# Antibody design against a strand surface of ribosomal protein bL21

The binder covered a patch of strands and adjoining loops on the large ribosomal subunit protein bL21 (rplU) from Prochlorococcus marinus. On this surface, methionine, tyrosine and leucine side chains lay among arginines, aspartates and a lysine. Every structure described here, and every gain, loss or neutral effect, was a computational estimate rather than a measurement.

Target sequence: MAEKPAAKPKAAAAKAEAKDQSDSYAIVEASGQQFWLQPNRYYDLDRLQAAVDDTVTLENVLLIKDGKNDTTVGQPYVKGASVELKVMDHRRGPKIIVYKMRPKKKTRRKNGHRQELTRVMVQSISIDGKALS

Starting antibody Fv: VH: QVQLQESGPGLVKPSQTLSLTCTVSGYSITSGYYWHWIRQHPGKGLEWIGYIYHSGSTEYNPSLKSLVTISADTSKNQFSLKLSSVTAADTAVYYCARSEWETFGYFDYWGQGTTVTVSS VL: DIQMTQSPSSVSASVGDRVTITCKASQGISSYVAWYQQKPGKAPEPLIYDASSLQSGVPSRFSGSGSGTDFTLTISSLQPEDFATYYCQQANSFPYTFGQGTKLEIK

Predicted starting complex, target first:
């Protein structure tokens, strides 16, 4: 279920200013997760080995919407689709505690854990080498 | 308490490079915040210019990308803006600003602003 | 670029009045909106982030609401220090963009 559209009770005189500014997005699979990627937005992924300012291309695109056209769904991946990312930063996430219980010994071990993350900026979403707007 | 202070020349001739510096007080610019430049044109238009993260990562407004460089000098706790080939359209009040990692696009501290006039 | 359109461009009001300023985005931006207050000769100051979260130190007479494309800033009982220009700003995607401002003047 997609988001509900906003119901506006407003009746102000409209200036026909902006035309159809369609949203483009892609749903990609990375590190066993799915991400809804929009152009020019940042996302935090599991740590990538690329350096800051490197470009990373994701090709495991499950679904793509090009804003003005219908949705293209992959089987499982959309052929010829890709998402170009730029690495912004590498950071460690908040510390979490992982407990291990050993039934026979009734001991509990406490391990500190921080997920390693890479923040990326979506540069473009493309099908067959043509970027979507 | 965080304080940001812009400095640089108030008058720049057309075609020259505008150079501004933001000095940060109260903590290090390497503390995991993002450091932005924002300008306000006469007639009150606010325009985001770009940011730098202490690792050197930058992003710029596409309208200015070929003309802008933002850099940091961690030893002086400063970050700077260079805007090349200025025209009268670049006359504005220039602000530096901060945002947090989790709330990246929200500017929680602003400098006082410095007025730059581009004129012969 | 996401265009942010504020209305009205100016409003005259008296101390004690309730004032509502609206901001419309040219595409859906979820709740990624901030509001700023700017007094003459000074930098903008943050009021609200994430559409409805009050910045620390901001009086409770300020409130924000909205999601998607339509957002409002409300001042429930105008005080003398509230006469200023107000800006909305989207934080959904680069380039971050601002509304053109709403000037709130004393009547």
């Amino acid at each position: 279920m997609a988001e509900k559209p906003a119901a506006k009770p407003k009746a102000a005189a409209a200036k026909a200013e902006a035309k159809d500014q369609s949203d483009s997005y892609a749903i990609v699979e990375a590190s066993g997760q799915q991400f809804w990627l929009q152009p020019n937005r940042y996302y935090d992924l599991d740590r990538l080995q690329a350096a800051v300012d490197d470009t990373v291309t994701l090709e495991n695109v499950l679904l793509i919407k090009d804003g003005k056209n219908d949705t293209t769904v992959g089987q499982p991946y959309v052929k010829g689709a890709s998402v170009e990312l730029k690495v912004m930063d590498h950071r460690r996430g908040p510390k979490i505690i992982v407990y291990k219980m050993r039934p026979k010994k009734k001991t509990r071990r406490k391990n500190g854990h921080r997920q390693e993350l890479t923040r990326v900026m979506v540069q473009s979403i493309s099908i067959d080498g043509k970027a979507l707007s | 308490q965080v304080q940001l202070q812009e400095s640089g020349p108030g008058l720049v001739k057309p075609s020259q490079t505008l150079s501004l510096t933001c000095t940060v007080s109260g903590y290090s610019i390497t503390s995991g915040y993002y450091w932005h430049w924002i300008r306000q044109h006469p007639g009150k238009g606010l325009e985001w210019i770009g940011y730098i993260y202490h690792s050197g990562s930058t992003e710029y407004n596409p309208s200015l990308k070929s003309l802008v460089t933002i850099s940091a000098d961690t030893s002086k706790n400063q970050f700077s803006l260079k805007l090349s080939s200025v025209t009268a359209a670049d006359t504005a009040v220039y602000y530096c600003a901060r945002s947090e990692w989790e709330t990246f696009g929200y500017f929680d501290y602003w400098g006082q602003g410095t007025t730059v006039t581009v004129s012969s | 670029d996401i265009q942010m359109t504020q209305s009205p461009s100016s409003v005259s009001a008296s101390v004690g009045d309730r004032v509502t300023i609206t901001c419309k985005a040219s595409q859906g931006i979820s709740s990624y909106v901030a509001w700023y207050q700017q007094k003459p000769g000074k930098a903008p100051e943050p009021l609200i982030y994430d559409a409805s979260s009050l910045q620390s130190g901001v009086p409770s007479r300020f409130s924000g609401s909205g999601s998607g494309t339509d957002f409002t800033l409300t001042i429930s009982s105008l005080q003398p220090e509230d006469f200023a220009t107000y800006y909305c700003q989207q934080a959904n995607s680069f380039p971050y963009t601002f509304g053109q401002g709403t000037k709130l003047e004393i009547k």

The prefixes H: and L: mark the binder's heavy and light chains, and target residues have none. Numbering is sequential along each chain.

At the start, CDR-H2 met K86, M88, D89 and R91, while CDR-H1 hydrogen-bonded to R91 and R119. In CDR-H3, H:W101 lay against D44, R91, L117 and R119, and H:F104 covered Y42 and M88. The light chain met N40, R41 and M121. Each mutant was built from and compared with the current lead, initially this design.

## 1. H:Y51->S + H:E59->D + H:E100->Y

H:Y51 had rested on M88, H:E59 had formed a salt bridge with K86, and H:E100 had made no lasting contact. The resulting mutant was predicted to be a far looser binder than the starting design. It had no reliable pose, so contacts could not explain the loss, and it was dropped.

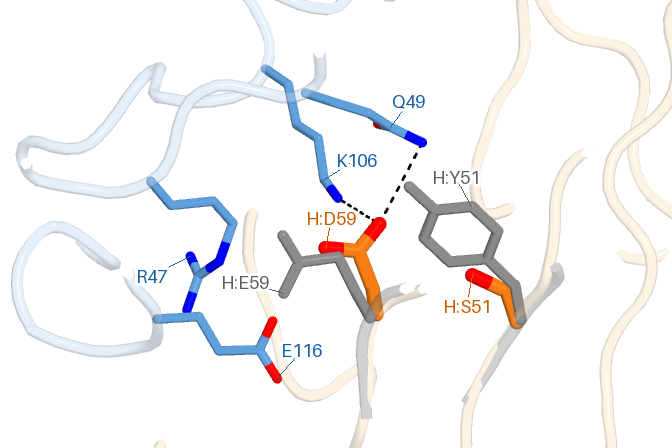
H:E59->D and H:Y51->S with the old binder overlaid on the new pose, showing old side chains in gray, new ones in orange and target R47, Q49, K106 and E116 in blue. The close-ups each come from a single predicted structure, whose polar contacts are dashed; the description keeps to bonds found in a majority of the models.

## 2. H:E59->D + H:T103->L

H:E59 had paired with K86, while H:T103 in CDR-H3 had no regular partner. With these replacements, predicted binding got better, and the mutant became the current lead.

H:D59 kept the salt bridge, and H:L103 made no lasting contact. The shorter acid may have held K86 with less flexibility, but the contacts did not explain the gain or separate the two replacements.

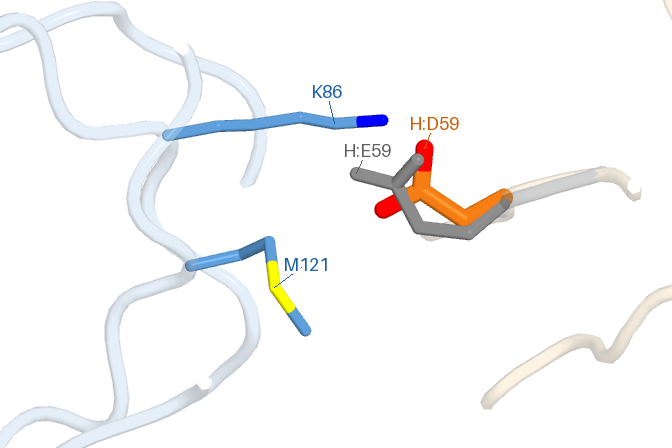
H:E59->D with target K86 and M121, the old binder overlaid on the new pose.

## 3. H:Y51->S + H:F104->Y + L:D50->K

H:Y51 and H:F104 had shared M88, with the latter also covering Y42, while L:D50 in CDR-L2 had no stable contact. The computed outcome was a probable decline, and the current lead stayed.

H:Y104 kept both partners, but neither H:S51 nor L:K50 engaged the target. The pose shifted, bringing H:S55 to V52 and the M88 backbone, while hydrogen bonds from H:G32 to R91, H:Y34 to D89 and H:S57 to M88 disappeared. Those losses may have outweighed the gains.

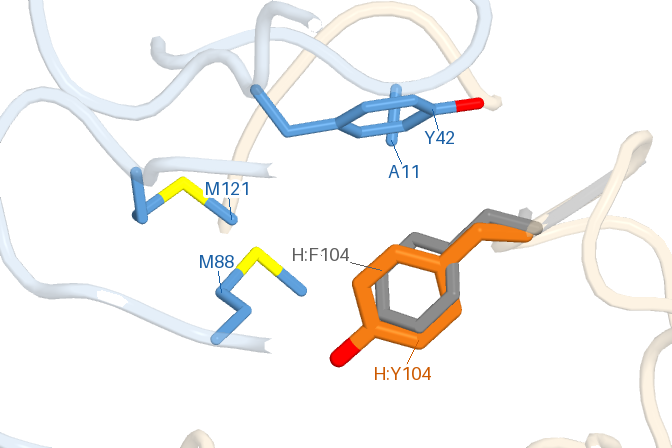
H:F104->Y with target A11, Y42, M88 and M121, the old binder overlaid on the new pose.

## 4. H:Y51->S + L:D50->A + L:F94->Y

L:F94 in CDR-L3 had lain against M121 and made a backbone-to-backbone hydrogen bond with N40. H:Y51 had touched M88, and L:D50 had no partner. This mutant was modelled as a far looser binder than the current lead and was discarded. No dependable pose emerged, leaving the cause unresolved.

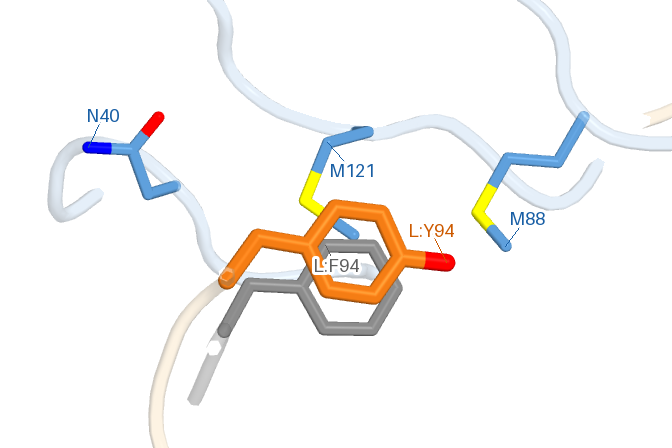
L:F94->Y with target N40, M88 and M121.

## 5. H:Y51->S + H:Y106->H + L:Q55->F

Of these residues, only H:Y51 had consistently touched the target, at M88. Predicted binding got far worse, and nothing was carried forward.

None of the new side chains found a partner. The binder moved, taking H:F104 off M88 and breaking the hydrogen bonds from H:G32 to R91 and H:S57 to M88. Thinner coverage of M88 was a plausible cause.

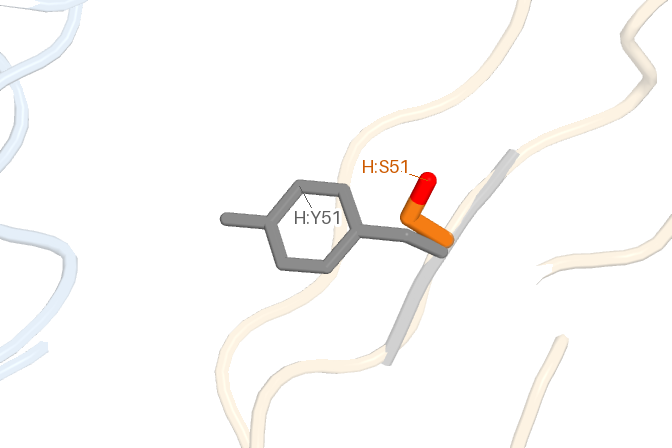
H:Y51->S with the old binder overlaid on the new pose and no target residue near enough to draw.

## 6. H:Y51->S + H:L103->S + L:D50->K

H:Y51 had leaned on M88, whereas H:L103 and L:D50 had no persistent contacts. The outcome was a decline in predicted binding, so the current lead remained.

The new residues did not engage the target. In a shifted pose, H:Y53 moved from D89 to M88, H:H54 hydrogen-bonded to D89 and H:S55 reached V52, while H:S57 lost its bond to the M88 backbone. This mixed exchange did not clearly explain the decline.

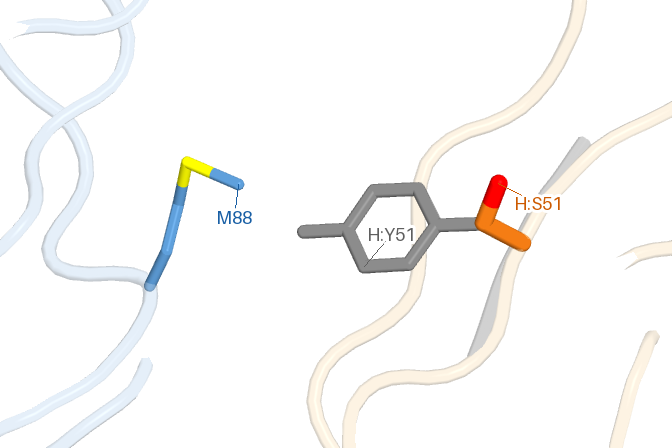
H:Y51->S with target M88.

## 7. H:Y51->S + H:L103->Y + H:F104->M

H:Y51 had contacted M88, H:F104 had covered Y42 and M88, and H:L103 had no partner. The result was a tighter predicted binder, which became the current lead.

H:M104 kept Y42 and M88, while H:Y103 lay against E3 and K4 and hydrogen-bonded to the K4 backbone. H:S51 made no lasting contact, but H:Y53 shifted from D89 to M88. H:S55 reached V52 and took over the M88 backbone bond from H:S57.

Similar CDR-H2 movements had accompanied mutants 3 and 6, suggesting that CDR-H3 made the difference. Flexible methionine may have suited the shifted pose, or tyrosine may have added useful contact, but neither was tested alone.

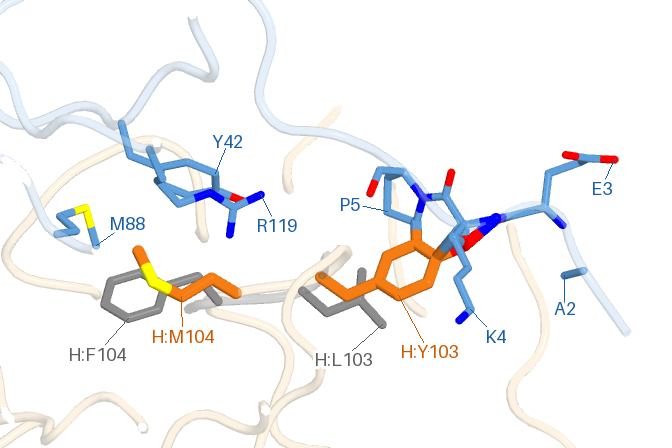
H:F104->M and H:L103->Y with target A2, E3, K4, P5, Y42, M88 and R119.

## 8. H:G32->D

H:G32 in CDR-H1 had hydrogen-bonded to R91 through its backbone. With aspartate there, computed binding got worse, and glycine was kept.

H:D32 lay against R91 and formed a salt bridge with it. As the pose changed, H:W101 and H:E102 reached K10, but H:Y103 lost its packing with E3 and K4, as did L:N92 with R41. The new charge pair may not have repaid the cost of stripping water from an acid or losing glycine's backbone freedom.

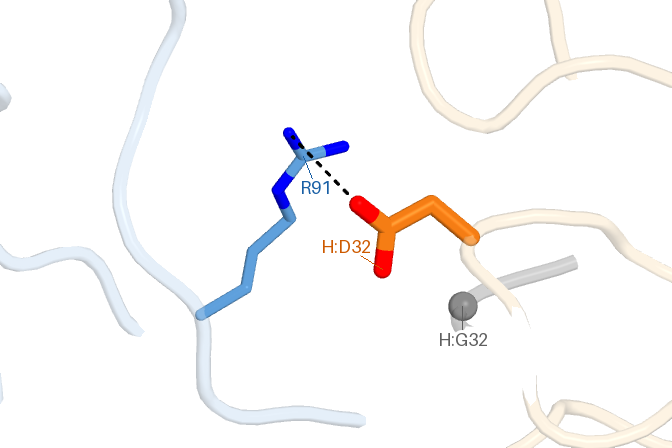
H:G32->D with target R91.

## 9. H:G32->D + H:E100->T + H:Y103->L

H:G32 had bonded to R91, H:Y103 had met E3 and K4, and H:E100 had no regular contact. The modelled outcome was a decline, and the mutant was set aside.

H:D32 again paired with R91, H:L103 touched M1 and H:T100 stayed unengaged. CDR-H2 returned toward its starting contacts, with H:Y53 leaving M88 and H:S55 leaving V52. The aspartate could have accounted for the loss, although the other replacements may have contributed.

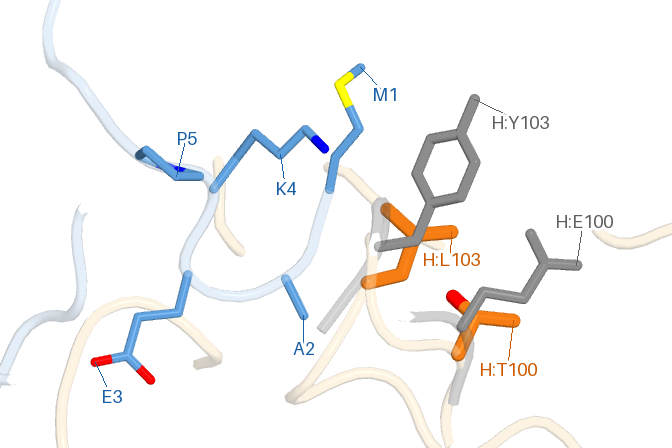
H:Y103->L and H:E100->T with target M1, A2, E3, K4 and P5.

## 10. H:Y103->T + H:M104->F + L:Q55->Y

H:Y103 had rested on E3 and K4, and H:M104 on Y42 and M88, while L:Q55 had no partner. This mutant was expected to bind more loosely than the current lead and was not retained.

H:F104 covered the same pair, H:T103 only grazed Y42, and L:Y55 made no lasting contact. The shifted light chain gained contacts with Q21 and R41. Undoing both CDR-H3 replacements from mutant 7 was the likely cost, though their effects remained entangled.

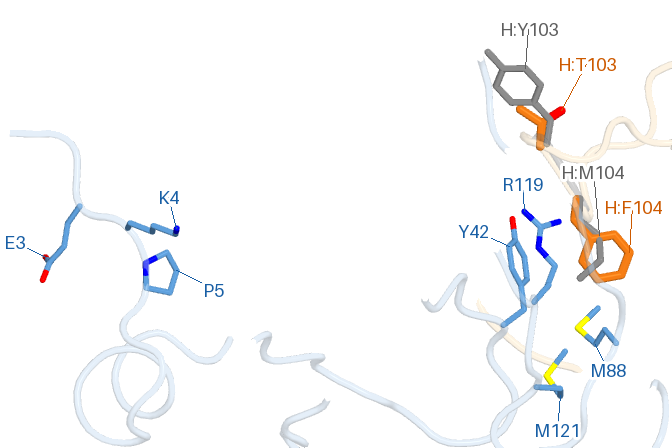
H:M104->F and H:Y103->T with target E3, K4, P5, Y42, M88, R119 and M121.

## 11. L:Y96->L

L:Y96 in CDR-L3 had only brushed Y42. With leucine in its place, predicted binding got slightly better, making this the current lead.

L:L96 had no stable target contact. The pose adjusted, and packing was lost between H:Y103 and both E3 and K4, and between L:N92 and R41. The contacts did not explain the small gain, though a smaller side chain may have let neighboring loops settle.

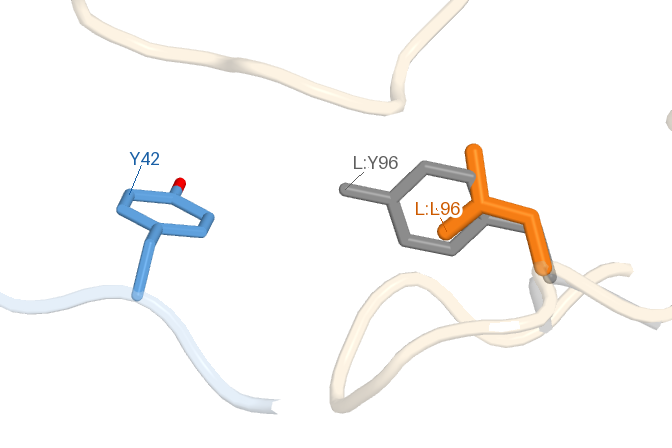
L:Y96->L with target Y42.

## 12. H:G32->D + H:M104->L + L:A91->Y

The backbones of H:G32 and L:A91 had bonded to R91 and R41, respectively, and H:M104 had spanned Y42 and M88. The outcome was essentially no change in predicted binding, and the current lead stayed.

H:D32 formed its salt bridge with R91. H:L104 kept Y42 and bonded to it through its own backbone, but left M88. L:Y91 lost the R41 bond and only skimmed P5 and R41. Elsewhere, H:Y53 gained a bond to the M88 backbone and H:W101 lost one to D89. Gains and losses apparently cancelled.

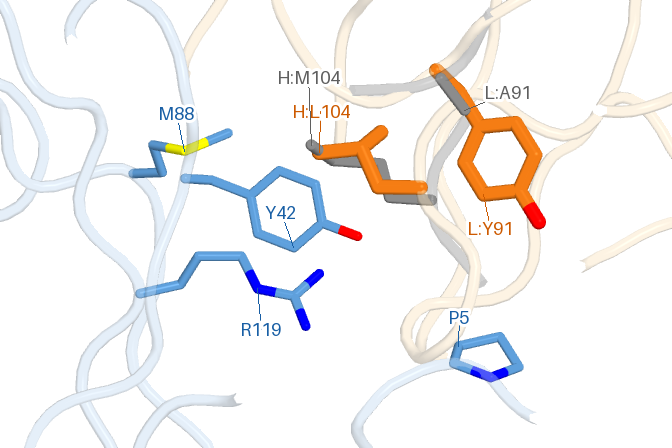
H:M104->L and L:A91->Y with target P5, Y42, M88 and R119, the old binder overlaid on the new pose.

## 13. H:M104->F + L:D50->K + L:L96->Y

H:M104 had covered Y42 and M88, while neither light-chain residue had a regular partner. The mutant was computed to be a far looser binder and was dropped.

No trustworthy pose was available to explain this. Both aromatic residues had been tolerated in earlier leads, which cast suspicion on the charge reversal or the combination.

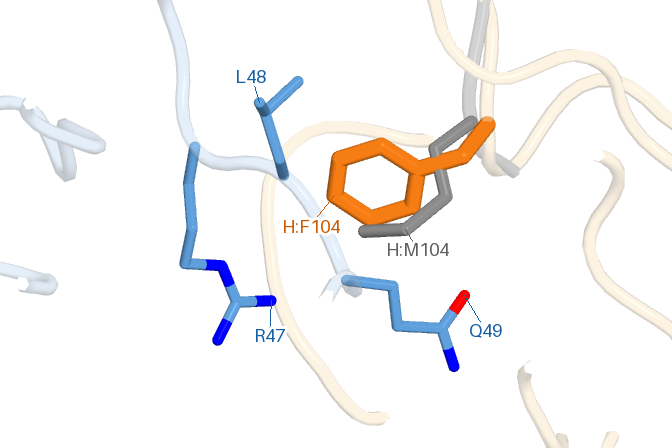
H:M104->F with target R47, L48 and Q49, the old binder overlaid on the new pose.

## 14. H:S57->H + L:N92->E + L:S93->T

H:S57 had bonded to D53 and touched M88. L:N92 had bonded to Q38 and, through its backbone, R41, while L:S93 had rested on N40. Predicted binding got far worse, and the current lead was kept.

H:H57 retained both partners and added K86. L:E92 formed salt bridges with K10 and R41, and L:T93 kept N40 while bonding to R41. However, K86 lost its bonds to H:T58 and H:D59, and L:Y32 no longer packed against R41. The bulkier histidine may have disrupted the K86 anchor, while glutamate may have drawn R41 away.

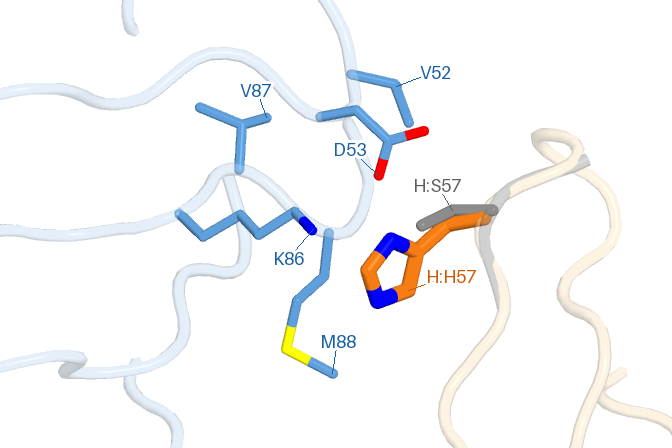
H:S57->H with target V52, D53, K86, V87 and M88, the old binder overlaid on the new pose.

## The final design and what the target favored

Mutant 11 was the best overall, carrying H:Y51->S + H:E59->D + H:T103->Y + H:F104->M + L:Y96->L. It was predicted to bind far better than the start, with moderate confidence in its interface.

Final sequence: VH: QVQLQESGPGLVKPSQTLSLTCTVSGYSITSGYYWHWIRQHPGKGLEWIGSIYHSGSTDYNPSLKSLVTISADTSKNQFSLKLSSVTAADTAVYYCARSEWEYMGYFDYWGQGTTVTVSS VL: DIQMTQSPSSVSASVGDRVTITCKASQGISSYVAWYQQKPGKAPEPLIYDASSLQSGVPSRFSGSGSGTDFTLTISSLQPEDFATYYCQQANSFPLTFGQGTKLEIK

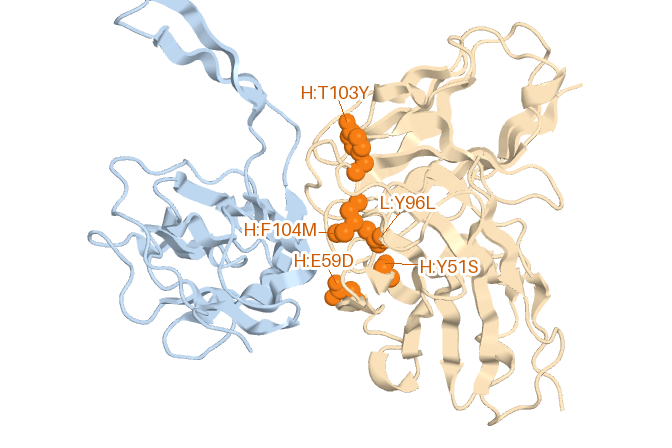
The final complex, with the target pale blue, the binder pale orange and side chains that differ from the start as orange spheres.

The predictions favored hydrophobic coverage framed by polar anchors. The best design placed flexible H:M104 across Y42 and M88, aromatic H:Y53 on M88 and L:F94 on M121. The large ring of H:W101, which was never varied, covered D44, R91, L117 and R119. Tyrosine at H:103 was favored together with H:M104 and H:S51, although its contacts near the target's N-terminus did not persist. Leucine was slightly preferred at L:96.

Around that center, the favored arrangement held K86 with a short acid at H:59 and the H:T58 backbone, and set small polar H:S55 and H:S57 beside V52, D53 and M88. H:Y34 bonded to D89 and R119, and glycine at H:32 to R91. L:Y32 and the backbones of L:A91, L:N92 and L:F94 held R41 and N40.

The predictions argued against aspartate alone at H:32, and against combinations that uncovered M88 or traded the K86 and R41 anchors for new salt bridges. No mutant replacing L:D50 improved predicted binding, although that position was never changed on its own.